# Minibinder designs against a putative spermidine/putrescine transport ATP-binding protein

The target is a putative spermidine/putrescine transport system ATP-binding protein from Alphaproteobacteria.

Target sequence: MTEVHLRGVGKDFGAFTAISRIDLDIKSGELVALLGPSGCGKTTTLRMIAGLEVPTSGQILFDGEDVSEVPVQDRNVGMVFQRYALFPHMTVEKNVTFGLKVRGTPAEEIKERLEDILDVVQLQPFRHRFPAQLSGGQMQRVAIARTLITKPSVLMMDEPLANLDTKLRGEMRRFIRDLQQRLGITTIFVTHDQIEAMELADRVAVIFNGNLAQYDRPDVLYQRPSSIEVADFMGADNIFPADISSAGVIDSRFGKLTFDPATAPAQDGEGHFLLRSEAIDLLLTAEGAETNLIQGVVRNREFFGASVNYAVECAGETINVSEQSRRLVEVGETVWLRIQPNHIWVIQEGSRA

Starting binder sequence: MSEEDIKLLKELLRLQKELMDEAKEKNPDALEDMLEIRLFSPGGPAQAGQVMSKEMSKADPGLDKELIKRLGKAAKKVEKRIREHQ

Co-folded model of the target and the binder:
Amino acid sequence: MTEVHLRGVGKDFGAFTAISRIDLDIKSGELVALLGPSGCGKTTTLRMIAGLEVPTSGQILFDGEDVSEVPVQDRNVGMVFQRYALFPHMTVEKNVTFGLKVRGTPAEEIKERLEDILDVVQLQPFRHRFPAQLSGGQMQRVAIARTLITKPSVLMMDEPLANLDTKLRGEMRRFIRDLQQRLGITTIFVTHDQIEAMELADRVAVIFNGNLAQYDRPDVLYQRPSSIEVADFMGADNIFPADISSAGVIDSRFGKLTFDPATAPAQDGEGHFLLRSEAIDLLLTAEGAETNLIQGVVRNREFFGASVNYAVECAGETINVSEQSRRLVEVGETVWLRIQPNHIWVIQEGSRA
Amino acid sequence: MSEEDIKLLKELLRLQKELMDEAKEKNPDALEDMLEIRLFSPGGPAQAGQVMSKEMSKADPGLDKELIKRLGKAAKKVEKRIREHQ
């Protein structure tokens, strides 16, 4: 199992800066997601770690050893590409064993490893088929098997689920996570989908415009985004401006709200606060409510089966609320939104020089 | 390493880059195959170039066939020099 460290890594393609500066520490056996929009630098970062691109600046370390100039074939890495780039003229078993054959691995060892890996990825019945005869999920499992049969010390996946339908993506995410946990292999997973990153990763590196915006556990990233941009990208839909007090008071359009002073900024000032839609209590009466309470009117309702989303108009703004579908509140109803102080997250953006 | 050996290696790398640049534009699946061949080829650019030439010729990916052939020839020349120094 390999530790991977990026120290001040940058990459230019002529006049275009793909990566300005990225610092990352990836622990042995950890699954880290690189998350960001298309063109943000996540694939370039992955390829530099693999040795398929050379950093313009900074260093990449495997177990404390600088590998920045080590060619890809000498890094003992495996890579699963976005398009399941299988050789169309080879069967499943020939695709899977290709790397071992190129390396001159003895035929008996190839045979043994092939049987083991086909069992692991559940492809034994399909071993003589060609890629054109496989489903997208089967092709993905072939690509994973081809990569893992060489026993790499680091596994890298470049948007490997991008070409799968929604249902198959869920099944493959579960398969990938279970496989990574069983093998304990250090894994770096590139995606633009925050749900994939939160479900799969031990930590998520959010990258915008070639810069690391935040690097945290999924729950921290979701609950405590470092900026409005990160919050928006993670799907936050209740972000409001306000005057924020270091004593734990928000002076907003909705009135004064209290939040946990332990999370308050060092100085009073303008900022924003975030309300997670699932952390808001929707009440049909104000009776007995003694904390942050906002009155509003339900303007829209969307039913999603196990949950229901409400758009509640409050002081001319919309607050989105999500709750379990144990009831249905009617559009037009007057409601009260109760917000526990520890469910409010404040963002006070600093000056950018 | 002789000046001629350096020249042969530079030509090999140039042809490989040209083919990969064409694939990036015309056939992204072929590009991914070529990147994976680089990962699997412990003999470096000479081995990777020969494998790319062979497998791309078989796959017929809609890329410049003369470039694919030239890549294979350049890779063989570099590999021959490596074997002569074994």

Every structure and every effect on binding described here comes from computation, not from experiment.

1. Binder Phe40 to Ile is made in the starting design, which is the reference until another outranks it. Phe40, in helix 2, rests against target Phe98, Gly99, Arg146 and Thr150. The design ranks far worse. It cannot be placed reliably on the target, so its contacts are unknown, but a short, branched side chain may fill the ring's space poorly.

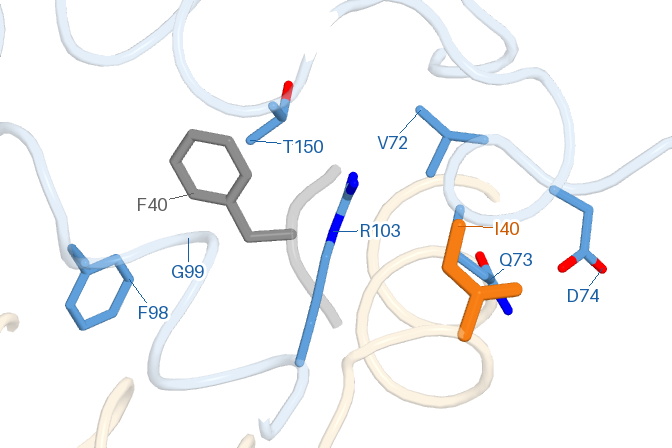
Phe40 to Ile, overlaid on the reference pose, with the old side chain gray, the new one orange and target residues, including Phe98, Gly99 and Thr150, blue. Each close-up shows one of several predicted models, with close polar atoms joined by dashes; the text follows the consensus of the predictions, so the two can differ.

2. Binder Phe40 to Tyr adds a hydroxyl to the same ring, beside target Phe98, Gly99, Arg146 and Thr150. Predicted binding is weaker. The binding geometry is uncertain, though the site may lack room for a hydroxyl at the ring's tip.

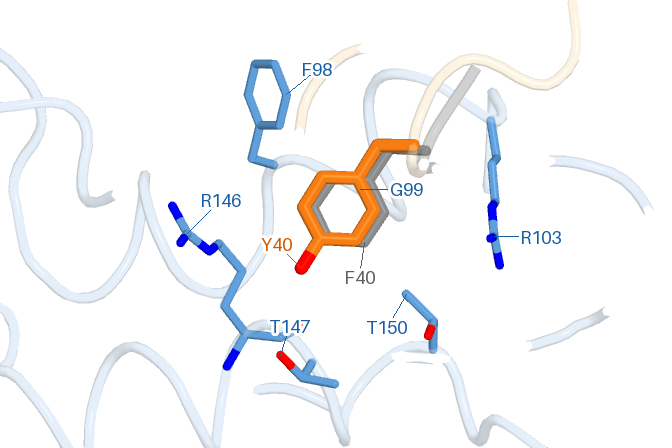
Phe40 to Tyr, with target Phe98, Gly99, Arg146 and Thr150.

3. Binder Glu55 to Tyr changes a helix 3 residue that hydrogen-bonds to target His89 and touches Phe98. This design comes out far behind in the prediction. No dependable model of the complex results. A rigid ring may be unable to reproduce the glutamate's bond to His89.

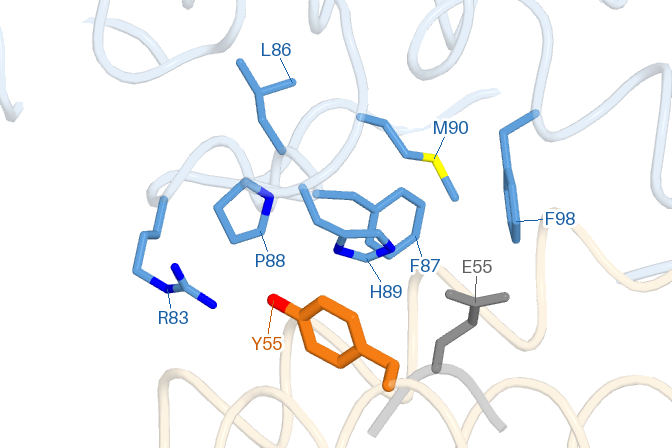
Glu55 to Tyr, with target Phe87, His89, Met90 and Phe98.

4. Binder Arg38 to Val, in helix 2, is paired with Gly44 to Tyr, in the following loop. Arg38 only grazes target Gly51, Leu52, Val72 and Gln73, and Gly44 just reaches Gln73. The pair is predicted to diminish binding greatly. The binder's placement is unresolved, and such faint original contacts do not explain the loss.

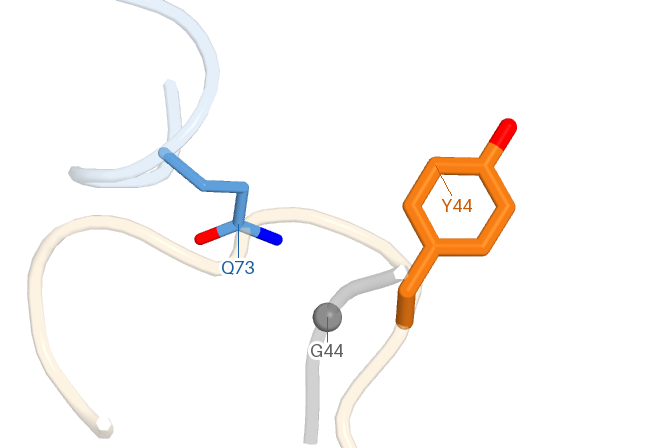
Gly44 to Tyr, overlaid on the reference pose, with target Gln73.

5. Binder Gln47 to Met replaces a helix 3 amide that lies against target Val102 and hydrogen-bonds to its backbone. The replacement is expected to reduce affinity sharply. The new contacts cannot be assigned with confidence, but a methionine side chain cannot donate that hydrogen bond, which is a plausible cause.

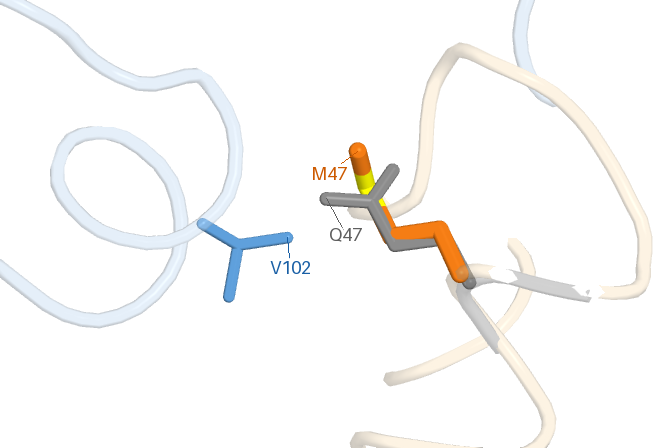
Gln47 to Met, with target Val102.

6. Binder Glu32 to Tyr alters a helix 2 residue that touches target Phe81, Arg83 and Ala85 and hydrogen-bonds to the Arg83 backbone. Predicted binding is about the same, and the reference stays. Tyr32 meets Phe81 and Arg83 without the bond, while binder Leu39 shifts from target Leu52, Val77 and Gly78 to Phe81. Ring packing may offset the lost polar contact.

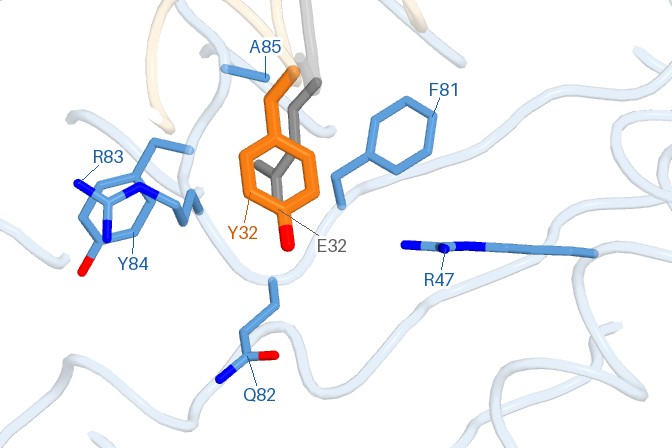
Glu32 to Tyr, with target Phe81, Arg83 and Ala85.

7. Binder Pro61 to Tyr changes a loop residue that has no lasting contact with the target. The design comes out far ahead in the prediction and becomes the reference. Tyr61 lies against target Pro88, and binder Glu32 gains a hydrogen bond to the backbone of target Ala85. Aromatic rings pack well on proline, so the tyrosine probably helps by extending the interface.

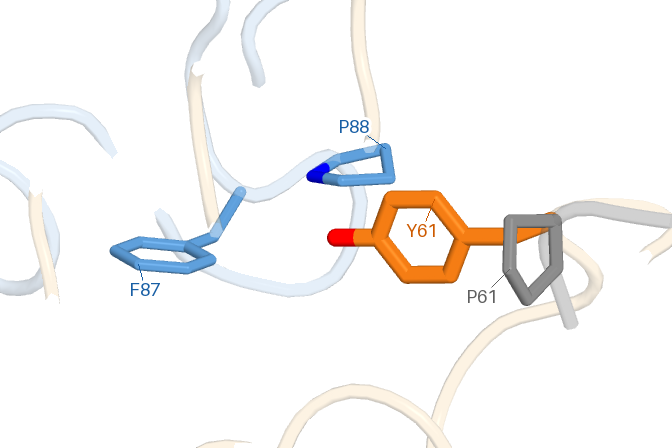
Pro61 to Tyr, with target Phe87 and Pro88.

8. Binder Leu12 to Phe is combined with Phe40 to Asn. Leu12, in helix 1, makes no consistent target contact, while Phe40 sits among target Phe98, Gly99, Arg146 and Thr150. The pair is predicted to boost binding, and both replacements enter the reference. Phe12 also stays off the target, whereas Asn40 touches Gly99 and hydrogen-bonds to target Arg103. Binder Glu36, Leu39 and Glu55 lose contact with target Phe81, Gly78 and Phe98, respectively. A compact amide may suit Arg103 in a way that Ile and Tyr do not, although neither replacement is tested alone.

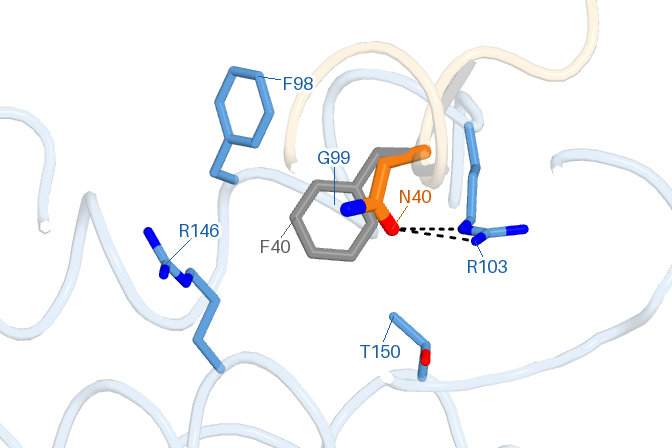
Phe40 to Asn, with target Phe98, Gly99 and Arg103.

9. Binder Leu31 to Tyr and Leu39 to Ile both fall in helix 2. Leu31 has no regular target partner, while Leu39 touches target Val72 and Met79 and hydrogen-bonds through its own backbone to Arg103. The design ranks about level with the reference and is not kept. Tyr31 finds no partner either. Ile39 loses Met79 but retains Val72 and the backbone bond, which may be why little changes.

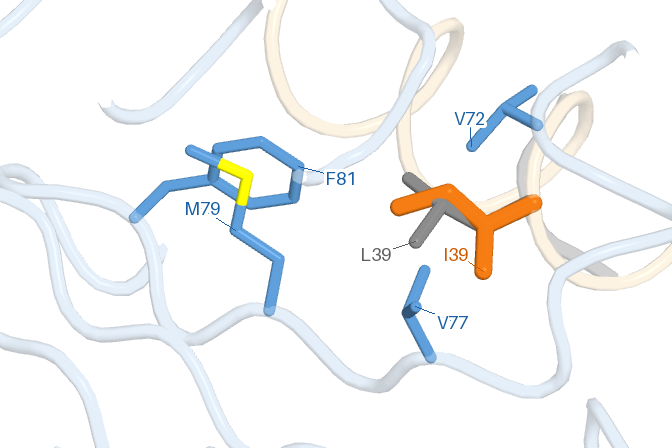
Leu39 to Ile, with target Val72, Val77, Met79 and Phe81.

10. Binder Glu36 to Leu replaces a helix 2 residue that touches target Phe87 and forms a salt bridge with Arg146. The design ranks worse. Leu36 contacts target Phe81, Phe87 and Arg146, but the salt bridge is gone, as are the hydrogen bonds from binder Glu32 to the backbone of target Gln82 and Tyr84. Extra nonpolar contact seems not to repay these polar losses.

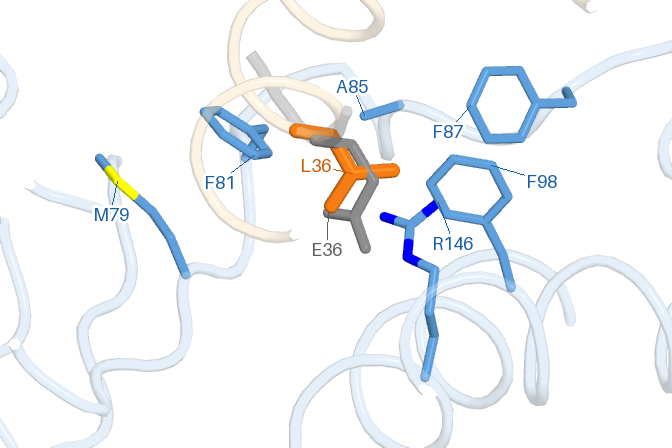
Glu36 to Leu, with target Phe81, Phe87 and Arg146.

11. Binder Glu36 to Met comes with Val51 to Leu and Glu55 to His in helix 3. Glu36 pairs with target Arg146, Val51 touches target Phe98 and Val102, and Glu55 bonds to target His89 and touches Met90. Predicted binding is weaker. Met36 reaches target Phe81, Ala85, Phe87, Phe98 and Arg146, Leu51 keeps only Val102, and His55 preserves a hydrogen bond to His89. As in design 10, the missing salt bridge may outweigh broader packing, though the other replacements could contribute.

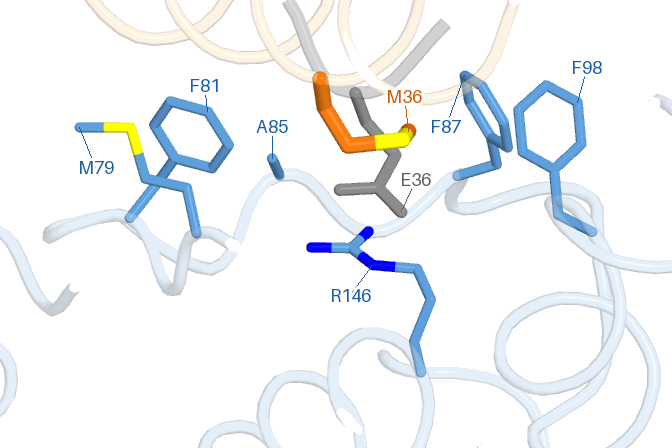
Glu36 to Met, with target Phe81, Ala85, Phe87, Phe98 and Arg146.

12. Binder Glu32 to Asp and Leu39 to Ala shorten two side chains. In the reference, Glu32 hydrogen-bonds along the target backbone from Gln82 to Ala85, and Leu39 touches target Val72 and Met79. The pair is expected to reduce affinity greatly. Asp32 touches target Phe81 and Ala85 but makes none of those bonds, and Ala39 loses Met79. Aspartate probably falls short of the backbone and, unlike tyrosine, has no ring to compensate. Its effect cannot be separated from that of Ala39.

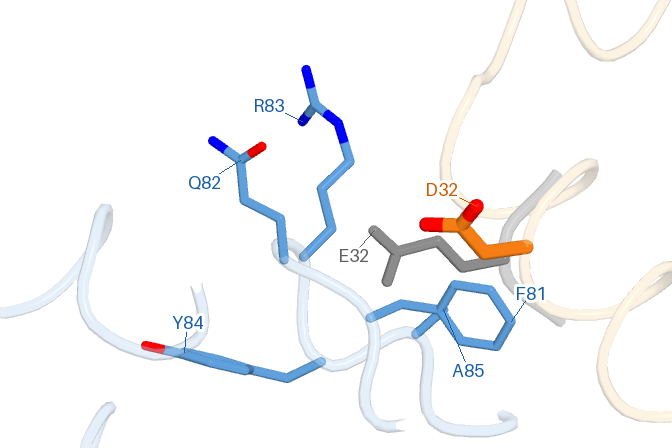
Glu32 to Asp, with the target loop from Phe81 to Ala85.

13. Binder Asp33 to Met, in helix 2, joins Gly44 to Asn and Gln47 to Met. Asp33 touches target Phe87, Gly44 brushes target Gln73, and Gln47 bonds to the backbone of target Val102. The design ranks far worse. Met33 spreads over target Ala85, Phe87 and Pro88, but Asn44 has no stable contact and Met47 scarcely reaches Val102. Losing the Gln47 bond is a likely cause, since that replacement alone is costly in design 5.

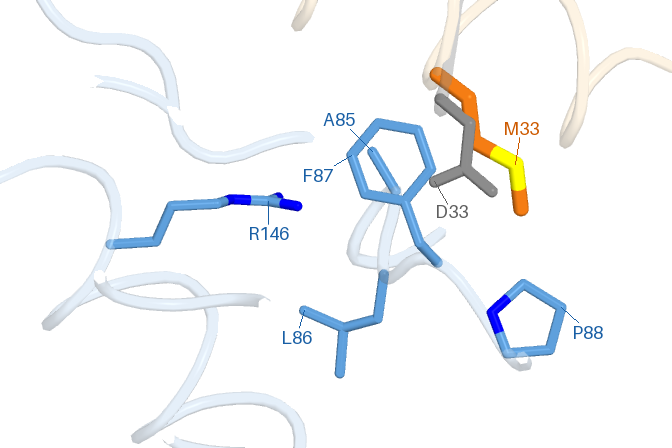
Asp33 to Met, with target Ala85, Phe87 and Pro88.

14. Binder Pro42 to Tyr, in a loop, accompanies Val51 to Phe and Lys58 to Thr in helix 3. On the target, Pro42 touches Arg103, Val51 touches Phe98 and Val102, and Lys58 touches His89. Predicted binding is much weaker. Tyr42 adds contact with target Gln73 and a hydrogen bond to Arg103, Phe51 loses Phe98, and Thr58 still meets His89. Binder Leu39 and Gln47 lose their hydrogen bonds to Arg103 and Val102, respectively, suggesting that the larger rings disturb the fit against this target helix.

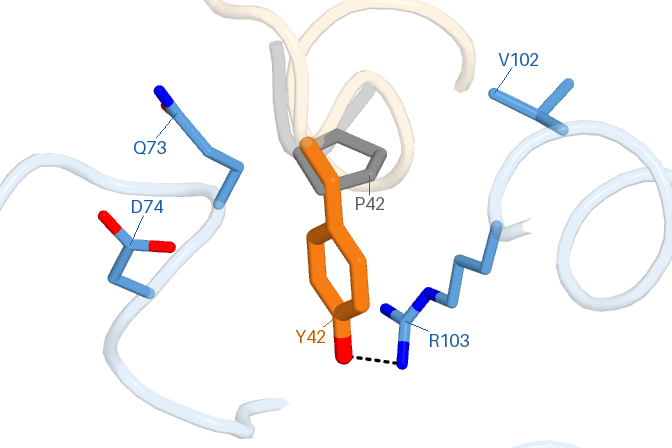
Pro42 to Tyr, with target Gln73, Val102 and Arg103.

15. Binder Phe12 to Leu restores the starting residue, alongside Asp33 to Leu and Leu39 to Ile. Phe12 has no persistent target contact, Asp33 touches target Phe87, and Leu39 touches target Val72 and Met79. The combination is expected to enhance affinity and becomes the reference. Leu12 remains off the interface, Leu33 covers target Ala85, Leu86 and Phe87, and Ile39 meets target Val72 and Phe81 while keeping its backbone bond to Arg103. Target Phe87 now touches binder Glu55 in place of Glu36. Leucine probably suits this nonpolar loop better than a charged aspartate does, but no design isolates it.

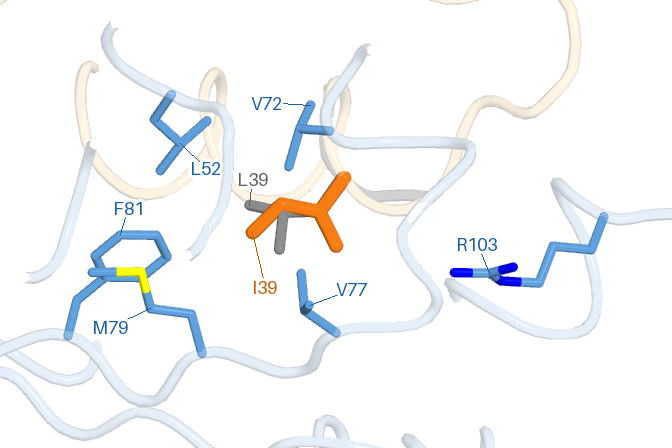
Leu39 to Ile, with target Val72, Met79, Phe81 and Arg103.

Design 15 is the best overall and ranks far better than the start, with a confidently predicted interface. It carries Asp33 to Leu, Leu39 to Ile, Phe40 to Asn and Pro61 to Tyr.

Final binder sequence: MSEEDIKLLKELLRLQKELMDEAKEKNPDALELMLEIRINSPGGPAQAGQVMSKEMSKADYGLDKELIKRLGKAAKKVEKRIREHQ

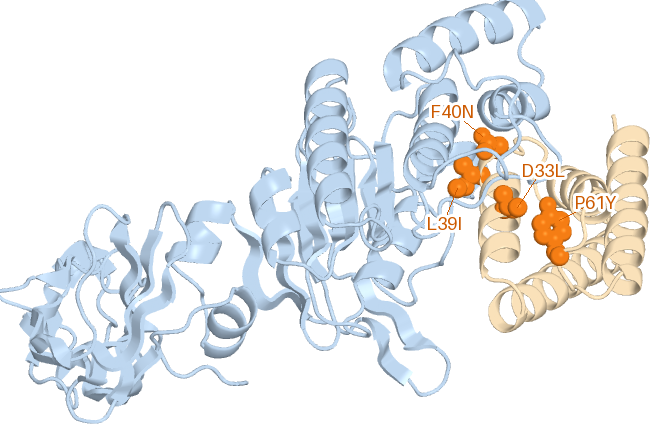
The whole final complex, with the target pale blue, the binder pale orange and the side chains that differ from the start as orange spheres.

The predictions favor a binder that covers the target's Phe81 to Met90 loop and nearby Phe98 with nonpolar side chains. In the final design, binder Leu33, Ile37, Ile39 and Val51 supply much of this packing. An aromatic ring at binder position 61, against target Pro88, gives the clearest gain from a single replacement.

They also favor polar groups with the reach to meet specific partners: binder Glu36 for target Arg146, Gln47 for the backbone of target Val102, Glu55 for target His89 and, less certainly, Asn40 for target Arg103. Binder position 32 suits a glutamate that bonds to the target loop's backbone, although tyrosine is tolerated in the starting design.

The replacements to avoid, by these predictions, are Ile or Tyr at binder position 40, Tyr at 55, and nonpolar residues at 36 or 47. Shortening positions 32 and 39 together also fares poorly, as do rings at 42 and 51 combined with Thr58. Added packing tends to help only when the existing salt bridge and hydrogen bonds survive.